The starting design is a 115-residue nanobody (VHH) modelled against the bacterial UPF0235 protein J7497_12175. All structures and changes in binding here are predictions, not measurements.

Target: MAHENIRGNILNVRVTPRASSNRIQVIEQPDGTQLIRVYVTVPPEDGKANDAVIKLLAKELDIAQSSLTILSGHTSRNKKIRML

Starting design: EVQLVESGGGLVQTGDSLRLSCAASGSTFNIDISAWFRQAPGKQRELVARVYHKGKKYYADFAKVRFTISRDTAKQTVYLQMSSLRPEDTAVYYCAVNQGRTEYWGQGTQVTVSS

Predicted structure:
């Protein structure tokens, strides 16, 4: 499950909008960091993907959406998201 | 506003146990994540464990066997039970909570494990 694998409090997220399903994949990188691939079915426009990413992450982590904050990449597929 | 006070740190020997406490006071409603972090000299601060509002727990790999996080919601206190302590566990231990987008951090408590 995604929440058992996510360890940092700044999440490196790569978003794929217009995906066939909403899903999360945690990728362990060779340097010891994690890349979190987040797939959302919604189109990428004007915050729709951002809202869907936050909703999906919060659901998978079983936390409030307000516990996740996009720090950078609001208009980018590559986002940094703060979680305690 | 939330205030956090850690206690329970100290100097112990390899193999000892310690229980850290983090008492929260103030406007503590809707705290979602409670966590322990640690920072050893010359290292980056690292997550030790989380407990989520609904009780699910996460542990860093180094903590999975030897440490237990828990929360007493009546006392608004988060605990870290540490067992089989090693010199590598020497660090300042910080508790932290979030309330929405706001994070609150304690001042830290020193844990020193001698060989």
């Amino acid at each position: 499950m995604a929440h058992e694998n996510i360890r940092g409090n700044i999440l490196n997220v790569r978003v794929t909008p217009r995906a066939s399903s909403n899903r999360i994949q945690v990728i362990e990188q060779p340097d010891g960091t994690q890349l979190i691939r987040v797939y959302v079915t919604v189109p990428p426009e004007d915050g729709k993907a951002n809202d869907a990413v936050i909703k999906l992450l919060a659901k998978e982590l079983d936390i409030a959406q307000s516990s996740l904050t996009i720090l950078s990449g609001h208009t980018s597929r590559n986002k940094k998201i703060r979680m305690l | 506003e939330v205030q956090l006070v850690e206690s329970g740190g100290g100097l112990v020997q390899t193999g000892d146990s310690l229980r850290l406490s983090c008492a929260a006071s103030g406007s503590t409603f809707n705290i979602d994540i409670s966590a322990w972090f640690r920072q050893a000299p010359g290292k980056q601060r690292e997550l030790v464990a989380r407990v989520y509002h609904k009780g699910k727990k996460y542990y860093a790999d180094f903590a999975k066997v030897r440490f237990t996080i828990s929360r007493d919601t009546a006392k608004q206190t988060v605990y870290l039970q540490m067992s089989s302590l090693r010199p590598e566990d020497t660090a300042v231990y910080y508790c932290a909570v979030n309330q929405g987008r706001t994070e609150y951090w304690g001042q830290g408590t020193q844990v020193t494990v001698s060989s």

Numbering is sequential along each chain, with no antibody scheme. The binder's CDR1 sits against target Ile63 and the C-terminal Leu84, with Asp32 hydrogen-bonding to target Ala64 and Ser67. In CDR2, Arg50 bonds to the backbone of target Ile6, Gly8 and Leu84, while Lys54 pairs with target Asp62. In CDR3, Asn98 bonds to target Ser67 and Glu103 pairs with target Arg82.

Each mutant is built on and compared with the reference, the best design so far. Mutations are always in the binder.

## F29S and D32W

For the F29S/D32W mutant, predicted affinity rises relative to the starting design. Position 29 in CDR1 has no steady target contact before or after. Trp32 gives up the aspartate's hydrogen bonds and lays its ring against target Ile63 and Ala64, while binder His53 gains a bond to the backbone of target Asp62. Covering this nonpolar patch plausibly outweighs the lost bonds, though neither mutation is tested alone. This mutant becomes the reference.

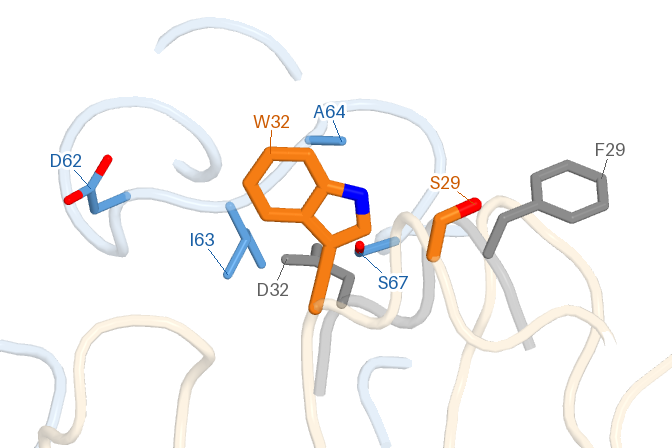
D32W and F29S near target Asp62, Ile63, Ala64 and Ser67, with old side chains gray, new ones orange and target residues blue. Only one of the repeated predictions is pictured each time, with dashes for its possible hydrogen bonds; some don't hold up in repeat predictions, and the text doesn't count them.

## K57Y and Y58W

The binding prediction for K57Y/Y58W, both in CDR2, is a loss. Lys57 only grazes target His3 and Glu4, and Tyr57 makes no lasting contact. Trp58 keeps the tyrosine's contact with target Arg7 but swaps packing on Ile6 for a backbone hydrogen bond. Binder Tyr52 also leaves target Leu61, so the larger ring may disturb nearby packing.

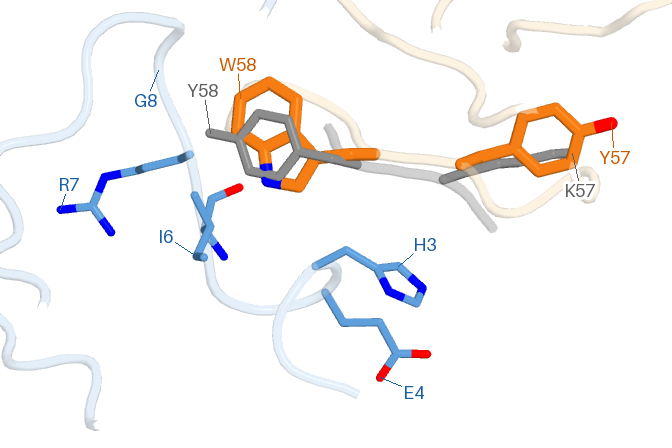
Y58W and K57Y with target His3, Glu4, Ile6, Arg7 and Gly8.

## Y52F, H53R and N98T

Y52F/H53R/N98T gives a large drop in predicted affinity. Phe52 keeps target Ile63 and picks up Met83, but loses His3 and Leu61. Arg53 lacks the histidine's bond to target Asp62, and Thr98 touches target Ser67 without the asparagine's bond. The two missing hydrogen bonds are a plausible cause.

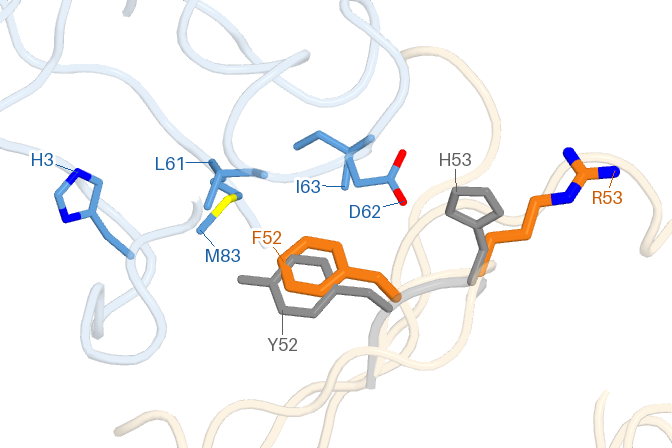
Y52F and H53R with target His3, Leu61, Asp62, Ile63 and Met83.

## K56P and E103D

For K56P/E103D, computed affinity goes up. Pro56 packs against target His3 as the lysine does, and the shorter Asp103 keeps both the salt bridge to target Arg82 and the contact with Leu84. Binder Ala35 now meets target Leu84 and Asn98 settles against target Ser67, while His53 loses its bond. Proline may stiffen CDR2, but the contacts give no clear explanation. This mutant becomes the reference.

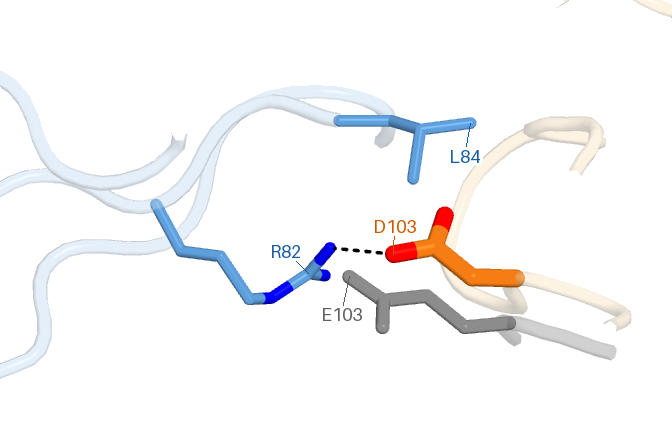
E103D with target Arg82 and Leu84.

## N30G, Y52F and Y58H

The binding prediction for N30G/Y52F/Y58H is a large gain. Position 30 stays off the target. Phe52, lacking the tyrosine's hydroxyl, loses target His3 but keeps the hydrophobic Leu61, Ile63 and Met83. His58 trades the tyrosine's contact with target Arg7 for hydrogen bonds to the backbone of Ala2 and Glu4, and packs against Asn5 and Ile6.

A compact ring with two polar nitrogens seems well suited to this stretch of backbone, although credit cannot be divided among the three mutations. The gain comes despite binder Asp103 losing its salt bridge. This mutant becomes the reference.

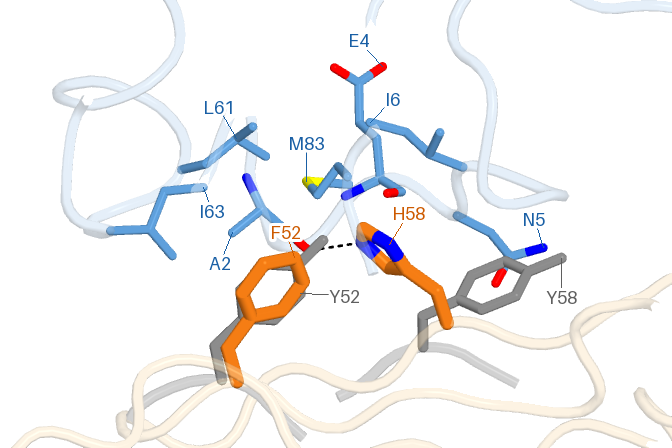
Y52F and Y58H with target Ala2, Glu4, Asn5, Ile6, Leu61, Ile63 and Met83.

## R50V, Y59F and R101Y

R50V/Y59F/R101Y leads to a steep fall in predicted affinity. Arg50 bonds to the backbone of target Ile6, Gly8, Met83 and Leu84, bridging both ends of the chain, and the short, nonpolar valine keeps none of this. Phe59 loses the backbone bond that Tyr59 makes to target Asn5, while Tyr101 touches target Ser66 as the arginine does. Losing the Arg50 network is the likeliest cause.

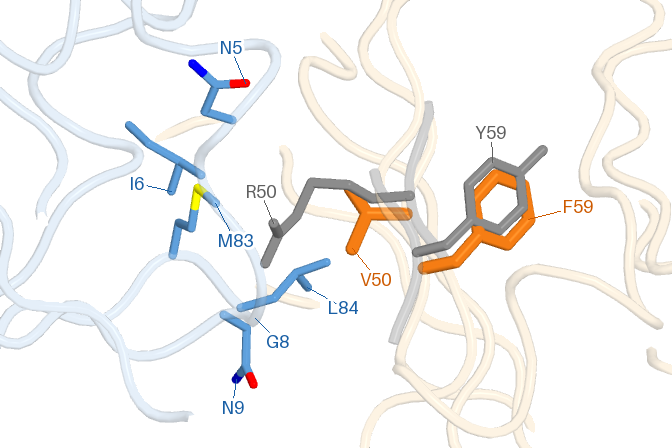
R50V and Y59F with target Asn5, Ile6, Gly8, Asn9, Met83 and Leu84.

## R50Y and H58Q

For R50Y/H58Q, modelled affinity falls sharply. No reliable pose emerges, so the new contacts are unknown. Both original residues bond to the target's N-terminal backbone. Tyrosine's single hydroxyl probably cannot stand in for arginine's several donors, and glutamine lacks histidine's rigid ring.

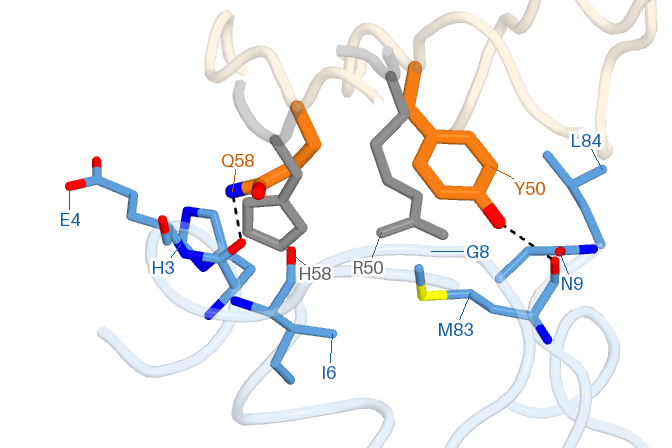
R50Y and H58Q with target His3, Glu4, Ile6, Gly8, Asn9, Met83 and Leu84.

## Y59K and N98Q

The binding prediction for Y59K/N98Q is a large loss, and the mutant cannot be placed with confidence. Tyr59 bonds to target Asn5 through its backbone, which lysine could in principle also do. Asn98 fits against target Ser67 and Leu84, where glutamine's extra methylene may push the amide out of bonding position.

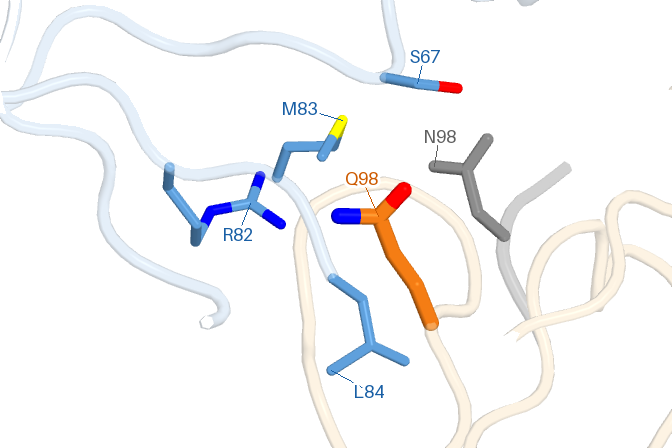
N98Q with target Ser67, Arg82, Met83 and Leu84.

## R50P, P56V and Y59W

R50P/P56V/Y59W brings a large drop in predicted affinity, with an uncertain pose. Proline has no donors to replace the bonds from Arg50 and may distort the binder's strand. Valine removes the proline ring that rests on target Ala2, and tryptophan adds bulk near target Asn5.

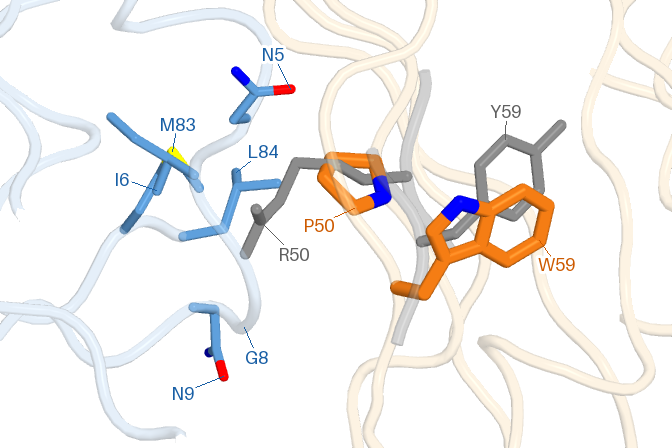
R50P and Y59W with target Asn5, Ile6, Gly8, Asn9, Met83 and Leu84.

## I33P, R50H and D103A

For I33P/R50H/D103A, predicted affinity falls far below the reference, and no dependable pose is found. Asp103 only brushes target Leu84, so the other mutations are likelier causes. Proline removes the isoleucine that packs against target Ile63, Met83 and Leu84, and histidine is probably too short to span the Arg50 site.

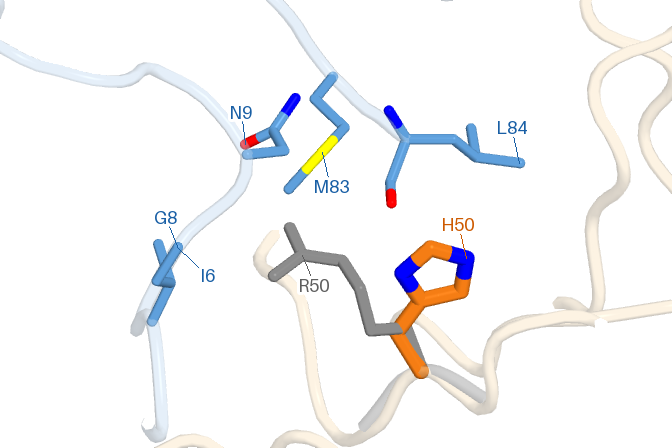
R50H, laid onto the reference pose, with target Ile6, Gly8, Asn9, Met83 and Leu84.

## N98Y and R101K

The computed binding result for N98Y/R101K is a large loss, with the pose unresolved. Lysine keeps the charge of Arg101, which lies against target Ser66. Tyrosine is the more drastic change, since its ring may not fit where the small Asn98 amide bonds to target Ser67.

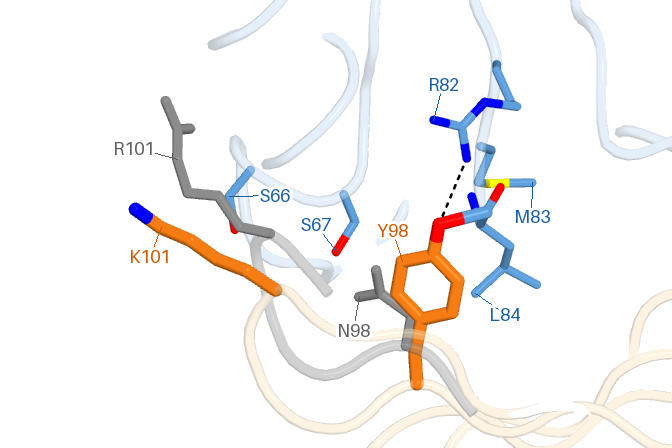
N98Y and R101K with target Ser66, Ser67, Arg82, Met83 and Leu84.

## A35V, K54R and G100L

A35V/K54R/G100L sharply lowers predicted affinity and leaves no trustworthy pose. Arginine could in principle keep the Lys54 salt bridge to target Asp62. The other mutations enlarge small residues, Ala35 against target Leu84 and Gly100 beside target Ser66 and Ser67, so crowding is a possible cause.

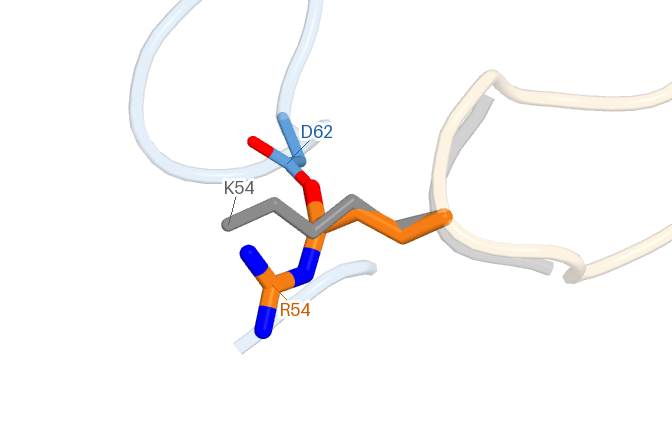
K54R with target Asp62.

## A96M and R101H

For A96M/R101H, expected affinity drops steeply, and the model finds no convincing placement. Ala96 already touches target Leu84, so methionine may have no room. Histidine also shortens the side chain that reaches target Ser66 and removes most of its charge.

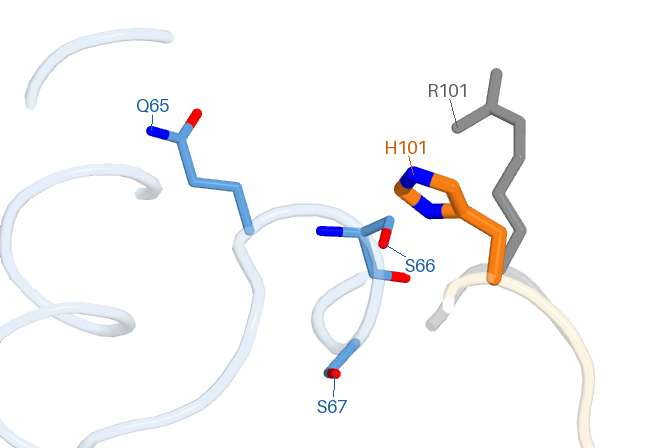
R101H, laid onto the reference pose, with target Gln65, Ser66 and Ser67.

## H53R and H58Y

The binding prediction for H53R/H58Y is a large loss. Position 53 has no steady target contact as either residue. Tyr58 returns to target Ile6 and Arg7, giving up the histidine's bonds to Ala2 and Glu4. Binder Tyr59 also loses its bond to target Asn5, and the restored salt bridge from Asp103 to target Arg82 does not compensate. This supports a role for His58, though H53R may contribute.

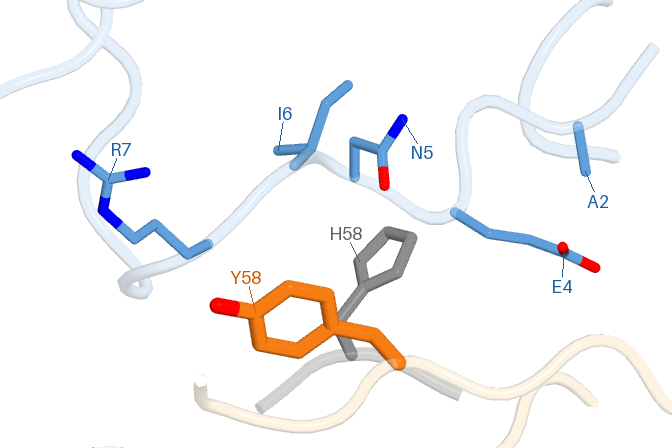
H58Y with target Ala2, Glu4, Asn5, Ile6 and Arg7.

## V97I and G100A

V97I/G100A produces a large fall in predicted affinity. Before and after, these CDR3 positions only skim the target, 97 at Leu84 and 100 at Ser66 and Ser67. Elsewhere, binder Ala35 loses target Leu84, Trp32 loses target Asp62, and His58 adds contacts. These shifts do not readily explain so large a loss, though the loop may need glycine's flexibility.

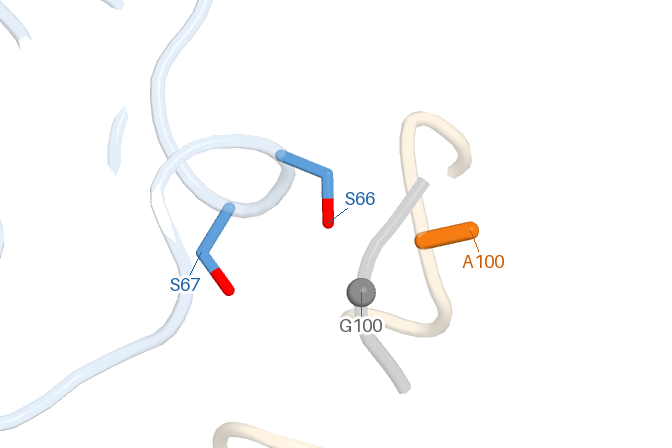
G100A with target Ser66 and Ser67.

## R50K and G100Q

For R50K/G100Q, modelled affinity falls sharply, and the pose is unreliable. Lysine keeps the charge, but its single amine probably cannot reproduce the spread of backbone bonds made by arginine's guanidinium. Glutamine also replaces the glycine beside target Ser66 and Ser67, so charge at position 50 is not tested alone.

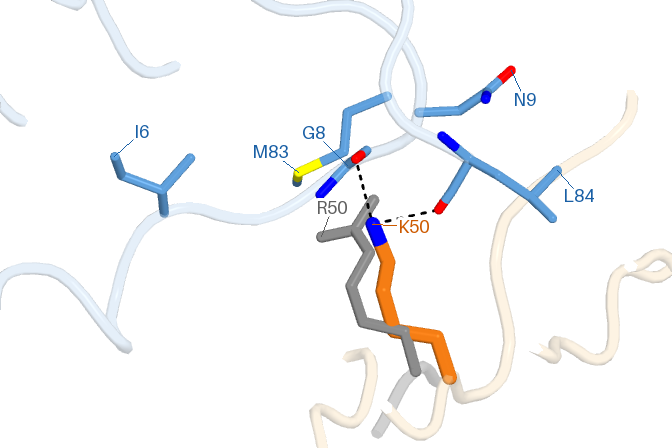
R50K with target Ile6, Gly8, Asn9, Met83 and Leu84.

## The final design

The best design overall is the N30G/Y52F/Y58H mutant, which also carries F29S, D32W, K56P and E103D. Its interface is modelled with confidence, and it is predicted to bind far better than the starting design.

Final design: EVQLVESGGGLVQTGDSLRLSCAASGSTSGIWISAWFRQAPGKQRELVARVFHKGPKHYADFAKVRFTISRDTAKQTVYLQMSSLRPEDTAVYYCAVNQGRTDYWGQGTQVTVSS

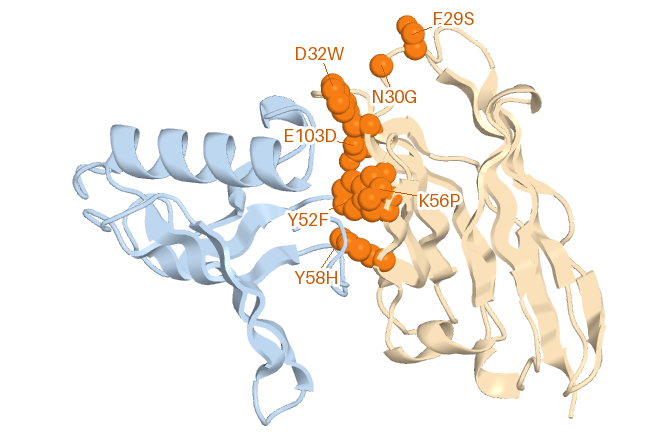
The whole final complex, with the target pale blue, the binder pale orange and side chains that differ from the start as orange spheres.

## What this target wants

The predictions favor hydrogen bonds to the backbone of the target's terminal loops, supplied by binder Arg50 and His58 and supported by the backbone of Tyr59. They also favor hydrophobic side chains, binder Trp32, Ile33 and Phe52, over the patch formed by target Leu61, Ile63, Met83 and Leu84. Around the edge, binder Lys54 and Asp61 pair with target Asp62 and Arg7, Asn98 bonds to target Ser67, and Arg101 rests on target Ser66. The salt bridge to target Arg82 appears dispensable.

The predictions weigh against replacing binder Arg50, even with lysine, against larger rings at 58, against changing Asn98, and against added bulk at Ala35, Ala96 or Gly100. Every mutant combines mutations, so these preferences are inferences, best supported at Arg50.